Engineer: The target is a DUF3237 domain-containing protein from Sphingomonadales.

Target sequence: MTPFGQPPLFSLRVLVEAPAALDPASGGPVRLVRITGGTVSGGLSGAILPGGTDWQELGPDGAIGIEARYLLELDSGARVELQSRGLRGAGASGFWSSIWLRTADSAHAALNQAQYLGLGRKLDDCVAIDVFALPQL

Starting nanobody, numbered sequentially along the chain: EVQLVESGGGLVQPGGSLRLSCAASGRTFSTLDVGWFRQAPGQEREFVALIYRYDGSTDYSDSAKGRFTISRDNAKNTVYLQMNSLKPEDTGVYFCAAGDLVTGNFEYWGQGTQVTVSS

Predicted structure:
Amino acid sequence: MTPFGQPPLFSLRVLVEAPAALDPASGGPVRLVRITGGTVSGGLSGAILPGGTDWQELGPDGAIGIEARYLLELDSGARVELQSRGLRGAGASGFWSSIWLRTADSAHAALNQAQYLGLGRKLDDCVAIDVFALPQL
Amino acid sequence: EVQLVESGGGLVQPGGSLRLSCAASGRTFSTLDVGWFRQAPGQEREFVALIYRYDGSTDYSDSAKGRFTISRDNAKNTVYLQMNSLKPEDTGVYFCAAGDLVTGNFEYWGQGTQVTVSS
Repeated sequence: MTPFGQPPLFSLRVLVEAPAALDPASGGPVRLVRITGGTVSGGLSGAILPGGTDWQELGPDGAIGIEARYLLELDSGARVELQSRGLRGAGASGFWSSIWLRTADSAHAALNQAQYLGLGRKLDDCVAIDVFALPQL
Repeated sequence: EVQLVESGGGLVQPGGSLRLSCAASGRTFSTLDVGWFRQAPGQEREFVALIYRYDGSTDYSDSAKGRFTISRDNAKNTVYLQMNSLKPEDTGVYFCAAGDLVTGNFEYWGQGTQVTVSS
């Protein structure tokens, strides 16, 4: 998908566990989704390290707030921190998120200087996310 | 330094096919993300197809998906765009571009090859 007339810079397939809600009976208003692994492909290549989280907030209007943080490990061994804040509107099949990346690896230092959007979709076995760079201002 | 040379353009009737080639010198395509872009007169240059360096996965514009196929031959250091079911709206100059998509945009560009789809 090229919603900006451009391909994604890279894509993620994020493996997740079922949500654990603060109130199990209602399934809300906050739930933790643990990240167990996954893959990075495209303009970056590697894996998603286990141990990350997505703290989701279930709104009374059916929207779901997304607040995720996890590490990527590129094939070189370099690590990239990913933070994502997003929203899935009620009844939507996908979501947009604002993504920040951070790395100490000098070969990827440009990742520290840009802003990103994620286009996410829940698939049967993962969350698929395409990551697009925003233009510098 | 990388130089890119496109070839294979020409005049074709609607419904026809063309295969564009992009040959690189100076650096191997296996270390670069490679894409095809096109520009019609009076229009902005637009994305057509991309092949990613690490896993050879591909992405296409909505107008190209299902009709065009990008591929890479590392032995020949060449990237191809197979264009099928061509339409008049596919007319334009087609550019090959290469670079490191994430750390630097497409920094290397060819001169372009003209594709004209007309009866």

Analyst: All structures and outcomes here are computed, not measured in an experiment.

Engineer: What does Thr103Tyr, in the nanobody's CDR3, do?

Analyst: It scores below the starting design. The threonine rests against the target's His108, whereas the tyrosine meets target Ala110 and Gln136. Binder Asp55 gains a hydrogen bond to the backbone of target Gly42, and binder Val102 leaves target Gly43 and Leu44 while picking up Ala110. The large ring seems to shift the binder into a poorer fit.

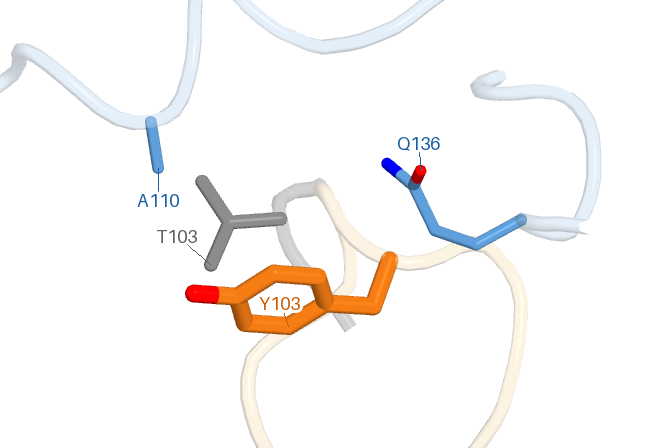
Thr103Tyr with the old binder laid onto the new pose, showing the old side chain in gray, the new one in orange and target Ala110 and Gln136 in blue. Each close-up shows one of several predicted models, with close polar atoms joined by dashes; the text follows the consensus of the predictions, so the two can differ.

Engineer: And Val102Phe, one position earlier in CDR3?

Analyst: Predicted affinity falls sharply from that of the start. The valine sits among target Leu9, Gly43, Leu44 and Leu111, a largely hydrophobic patch suited to a compact nonpolar group. The mutant has no reliable placement on the target, so crowding by the ring is only an inference.

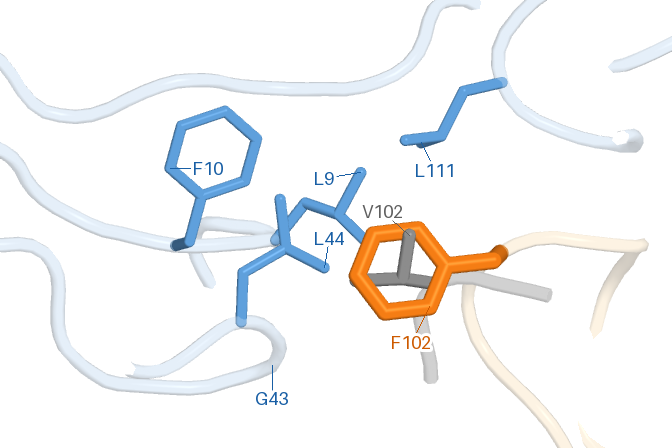
Val102Phe with target Leu9, Phe10, Gly43, Leu44 and Leu111.

Engineer: What about a smaller residue there, Val102Ser?

Analyst: This mutant scores far below the start. Its binding position is uncertain, leaving no new contacts to interpret. Serine offers a hydroxyl in place of valine's methyl groups, which is probably a poor match for the target's leucines.

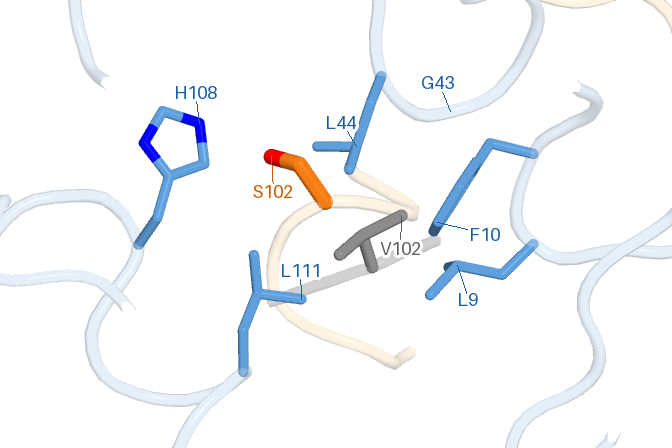
Val102Ser with target Leu9, Gly43, Leu44, His108 and Leu111.

Engineer: How does Val102Thr fare?

Analyst: It is also predicted to bind much worse than the start, with no dependable bound structure. Threonine has nearly the shape of valine but replaces a methyl with a hydroxyl. That suggests size alone is not enough, and that the target's leucine patch needs a nonpolar partner.

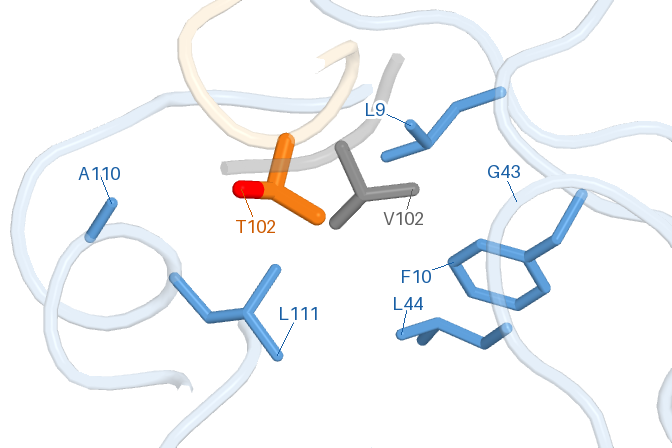
Val102Thr with target Leu9, Gly43, Leu44, Ala110 and Leu111.

Engineer: What happens with Asp33Asn in CDR1?

Analyst: Predicted affinity falls, so the start remains the running best. The aspartate has no consistent target contact, and the neutral asparagine only grazes target Gly43. Elsewhere, binder Asp55 hydrogen-bonds to the target's Gly42 backbone, while binder Val102 and Thr103 reach target Ala110 and Gln136, respectively. However, binder Leu101 loses target Leu9, and Val102 loses target Gly43 and Leu44. The cost may come from this rearrangement, which resembles the one with Thr103Tyr.

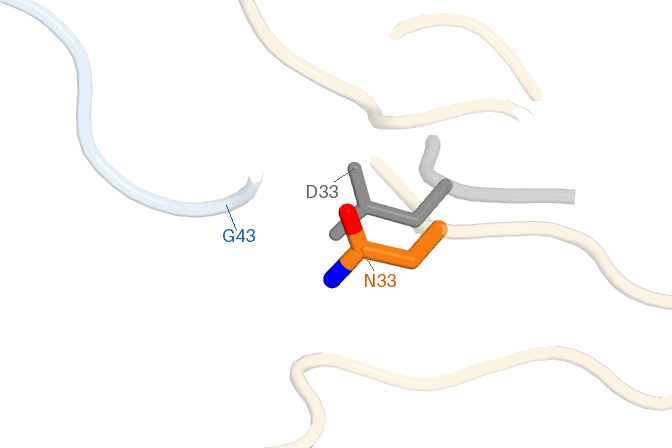
Asp33Asn with target Gly43.

Engineer: Back in CDR3, what does Thr103Val give?

Analyst: It scores far below the start. Valine keeps the branched shape of the threonine that lies against target His108 but lacks its hydroxyl. The mutant cannot be placed with confidence, and the contacts do not explain why so small a change costs so much.

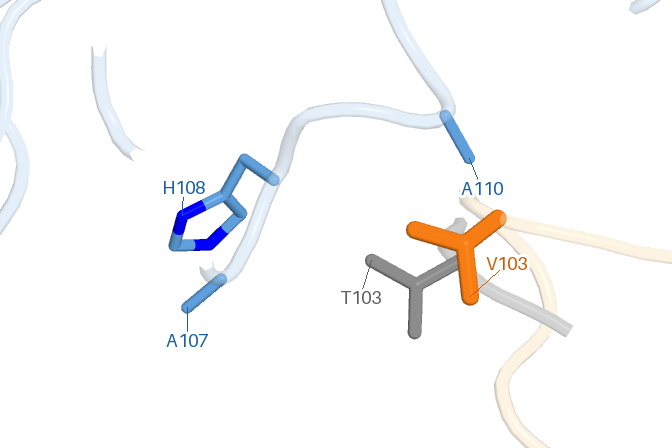
Thr103Val with target Ala107, His108 and Ala110.

Engineer: And Tyr54Arg in CDR2?

Analyst: Binding is predicted to be much worse than for the start. The tyrosine lies along target Gly43, Leu44 and Ser45, where glycine's lack of a side chain can let a flat ring approach the backbone. A flexible, charged arginine probably cannot reproduce that fit, although the mutant's own arrangement is unresolved.

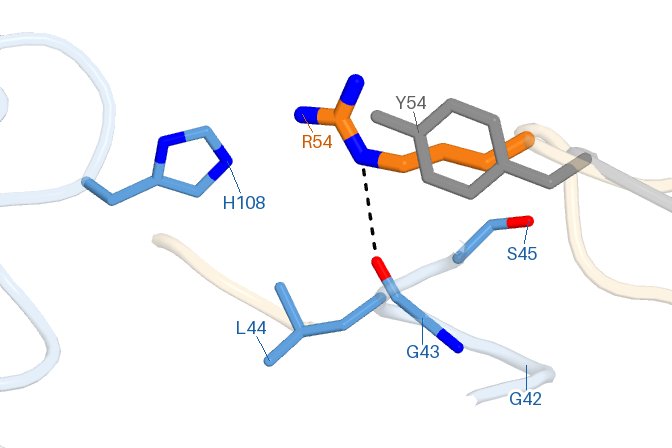
Tyr54Arg with target Gly42, Gly43, Leu44, Ser45 and His108.

Engineer: What about Ser57Arg, in the same loop?

Analyst: Predicted affinity rises, and this mutant becomes the running best. The short serine only brushes target Gly42, whereas arginine reaches a target strand and hydrogen-bonds to Ser11. Its length and hydrogen-bond donors appear to add a polar link from a position that contributed little. Arg57 is carried forward.

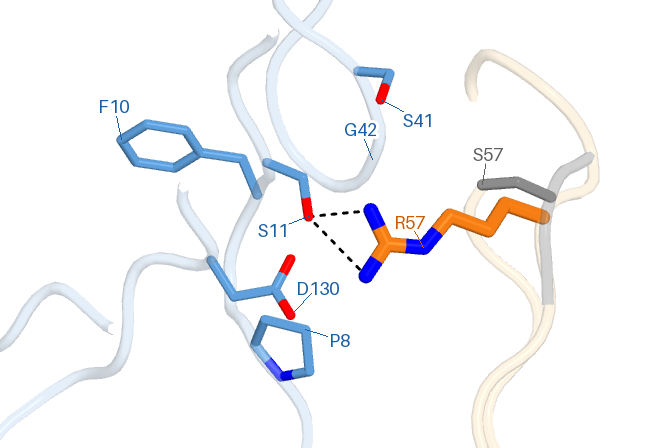
Ser57Arg with target Pro8, Phe10, Ser11, Ser41, Gly42 and Asp130.

Engineer: With Arg57 in place, what does Thr103Tyr do?

Analyst: It scores below the running best. The tyrosine hydrogen-bonds to the backbone of target Ala107 and leans on Ala110, but gives up the threonine's contact with His108. Binder Val102 also loses target Leu9. The new bond apparently does not repay those losses.

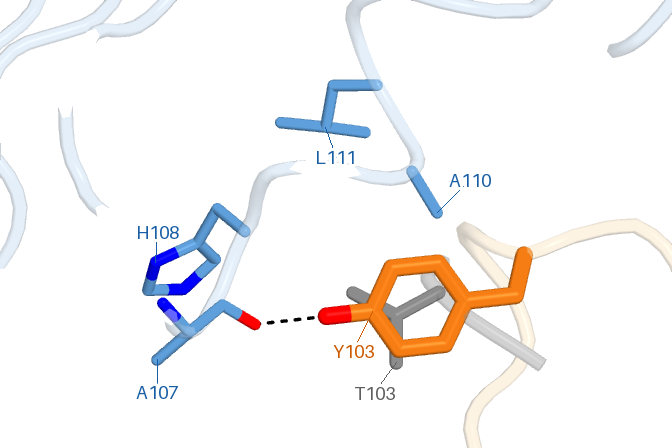
Thr103Tyr with target Ala107, His108, Ala110 and Leu111.

Engineer: And the same ring without the hydroxyl, Thr103Phe?

Analyst: That is predicted to bind worse than the running best too. Phenylalanine trades target His108 for Ala110, with no contact changes elsewhere. Both aromatic residues abandon His108, which suggests that a rigid ring here points toward a less useful part of the target.

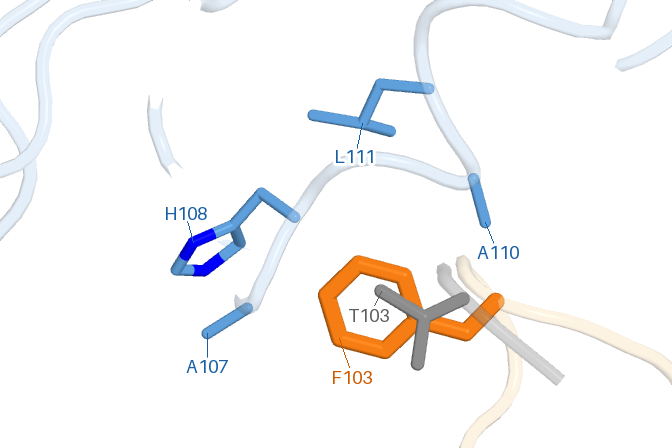
Thr103Phe with target Ala107, His108, Ala110 and Leu111.

Engineer: How does Val102Phe behave alongside Arg57?

Analyst: Predicted affinity falls relative to the running best. This time the ring can be placed: it keeps valine's target partners, Leu9, Gly43, Leu44 and Leu111, and adds Phe10. But the neighbouring binder residue Thr103 loses target His108. The added bulk may disturb the rest of CDR3 even as it touches more of the hydrophobic patch.

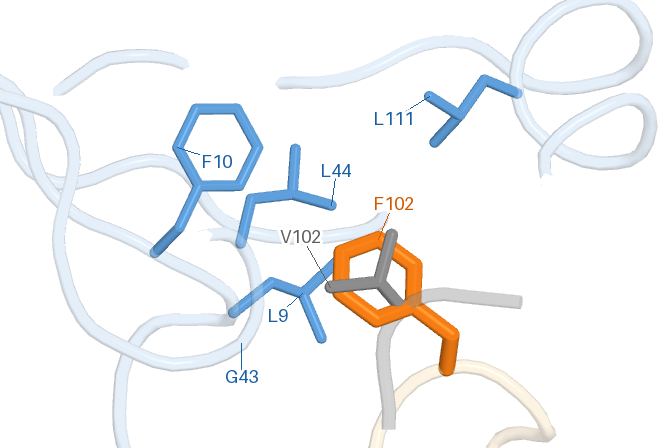
Val102Phe with target Leu9, Phe10, Gly43, Leu44 and Leu111.

Engineer: What does Arg57Lys do in CDR2?

Analyst: It scores below the running best, so arginine stays. Lysine keeps the positive charge and the hydrogen bond to target Ser11, and also rests against target Ser41, so the contacts do not readily explain the drop. Arginine's broad, flat guanidinium group may offer better hydrogen-bond geometry than lysine's amine.

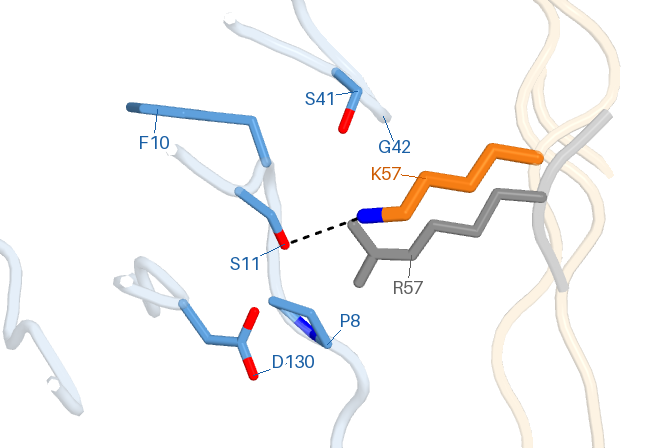
Arg57Lys with target Pro8, Phe10, Ser11, Ser41, Gly42 and Asp130.

Engineer: What about Tyr52Asp, also in CDR2?

Analyst: Predicted affinity falls steeply from the running best. The tyrosine hydrogen-bonds to the backbone of target Pro8 and lies against Gly42 and Gly43, bridging two stretches of the target. No trustworthy placement emerges for the mutant. Aspartate is probably too short to span that gap, and its charge would be costly to bury.

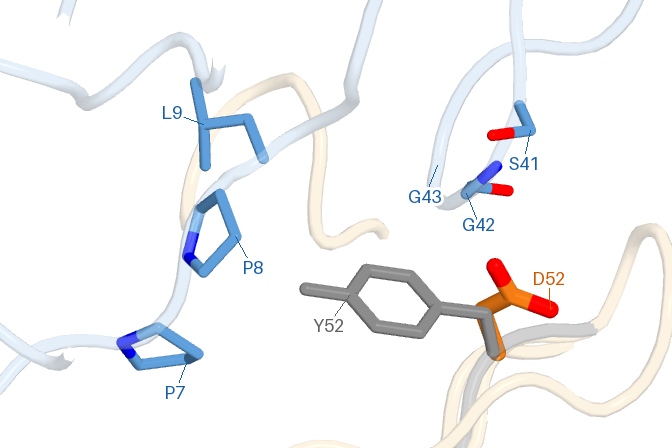
Tyr52Asp laid onto the earlier design's pose, with target Pro7, Pro8, Leu9, Ser41, Gly42 and Gly43.

Engineer: How does Thr103Met compare in CDR3?

Analyst: It scores about level with the running best and is not carried forward. Methionine keeps target His108 and adds Ala107 and Ala110, while binder Val102 loses target Leu9, so gains and losses may cancel. Its flexibility probably lets it hold the contact that the rings give up. It also shows that a hydroxyl is not essential here, at least with Arg57 present.

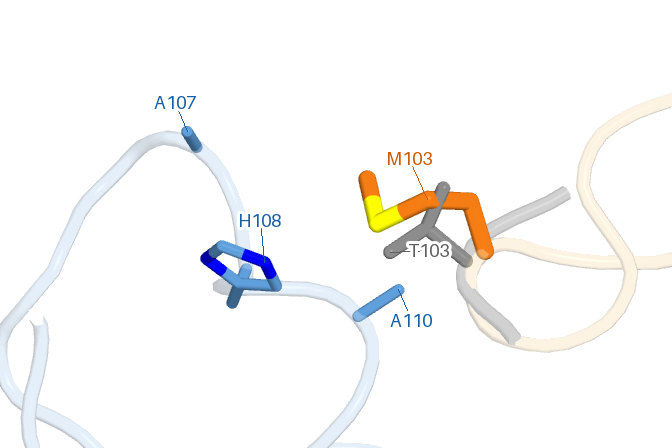
Thr103Met with target Ala107, His108 and Ala110.

Engineer: And Tyr54Asp in CDR2?

Analyst: This mutant is predicted to bind far worse than the running best, and where it would sit is unclear. Aspartate lacks the broad face that tyrosine lays along target Gly43, Leu44 and Ser45. Since replacements of either charge do badly, loss of the ring is a likelier cause than the sign of the charge.

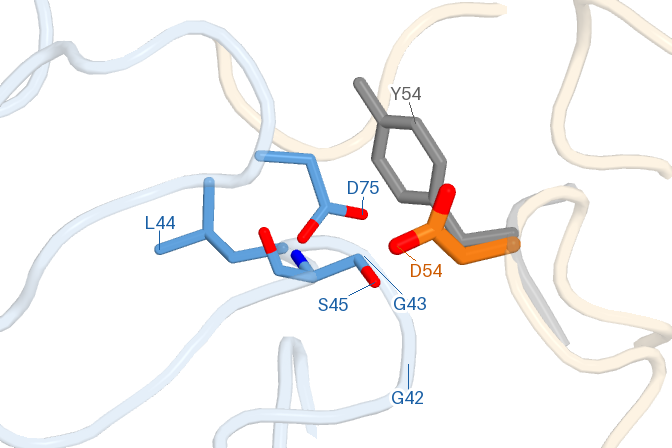
Tyr54Asp laid onto the earlier design's pose, with target Gly42, Gly43, Leu44, Ser45 and Asp75.

Engineer: What does Tyr52Arg give?

Analyst: It scores far below the running best, without a convincing bound arrangement. Arginine is long and can donate hydrogen bonds, yet that does not substitute for tyrosine's link to the target's Pro8 backbone. The site may need a rigid, neutral ring to hold the donor in place over target Gly42 and Gly43.

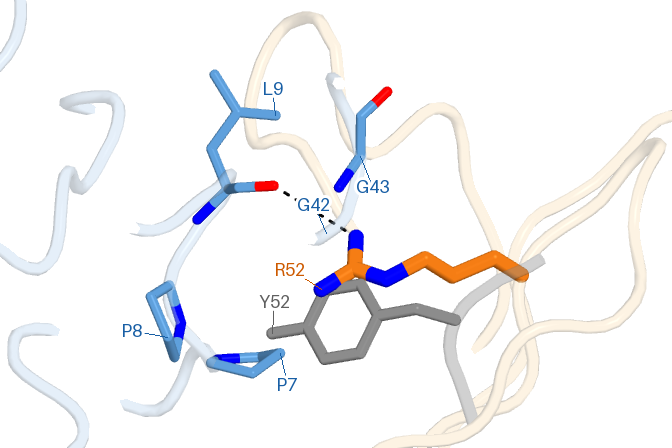
Tyr52Arg with target Pro7, Pro8, Leu9, Gly42 and Gly43.

Engineer: And an aromatic replacement, Tyr52Trp?

Analyst: Predicted affinity again falls a long way, and the complex is too uncertain to read. Tryptophan is bulkier and has no hydroxyl to offer the backbone of target Pro8. Together with the aspartate and arginine results, this suggests that tyrosine's particular combination of size, ring and hydroxyl matters.

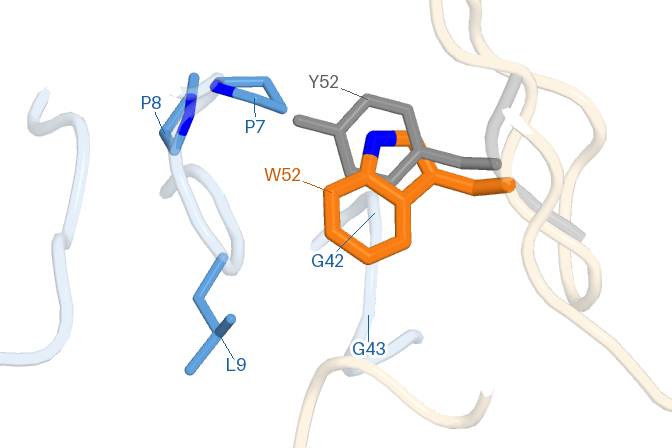
Tyr52Trp with target Pro7, Pro8, Leu9, Gly42 and Gly43.

Engineer: What happens with Leu101Tyr in CDR3?

Analyst: It scores above the running best and takes its place. Leucine touches only target Leu9. Tyrosine keeps that contact, lies against target Pro7 and hydrogen-bonds to its backbone. Aromatic rings pair well with proline, and a loop can leave backbone carbonyls open to a hydroxyl. These additions appear to outweigh binder Val102 losing target Leu111.

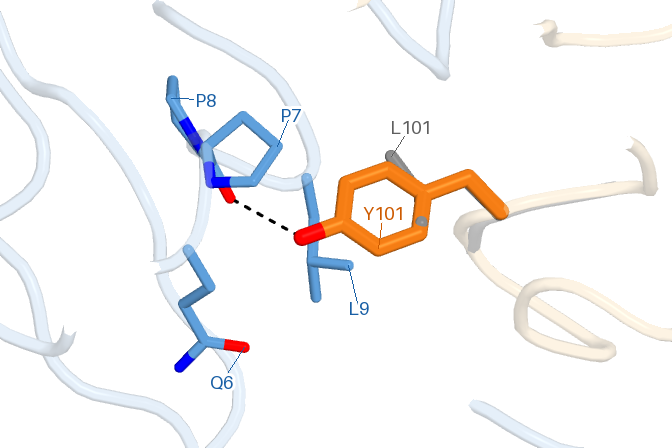
Leu101Tyr with target Gln6, Pro7, Pro8 and Leu9.

Engineer: Which design is best overall?

Analyst: Ser57Arg/Leu101Tyr, which is predicted to bind far better than the start. Confidence in its modelled interface is moderate.

Final sequence: EVQLVESGGGLVQPGGSLRLSCAASGRTFSTLDVGWFRQAPGQEREFVALIYRYDGRTDYSDSAKGRFTISRDNAKNTVYLQMNSLKPEDTGVYFCAAGDYVTGNFEYWGQGTQVTVSS

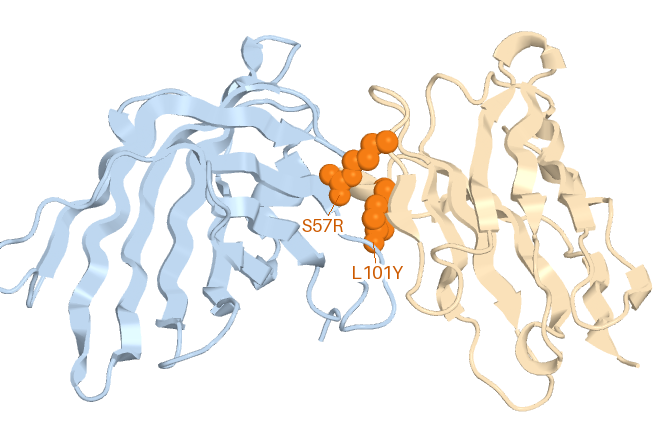
The whole final complex, with the target in pale blue, the binder in pale orange and the Ser57Arg/Leu101Tyr side chains as orange spheres.

Engineer: What does this target want from a binder?

Analyst: The predictions favor tyrosines against two target stretches, Pro7 to Leu9 and Gly42 to Ser45. Binder Tyr52 and Tyr101 combine close packing with hydrogen bonds to the target backbone, while Tyr54 covers target Gly43 to Ser45. At binder position 57 they favor arginine over serine or lysine, and in the final model it hydrogen-bonds to target Ser11 and Ser41. Binder Phe47, Leu50 and Asp59 also lie against the target's Pro7 or Pro8, though no mutant tests them.

In CDR3, the predictions favor a compact, nonpolar valine at 102 against target Leu9 and Leu44, and a residue at 103 that keeps touching target His108, either threonine or methionine. They argue against replacing Tyr52, putting a charge at 54, making 102 polar or bulky, placing a ring or valine at 103, and changing Asp33 to asparagine. Both predicted gains come from lightly engaged binder positions where a longer side chain reaches a new hydrogen-bond partner while the main contacts stay largely intact.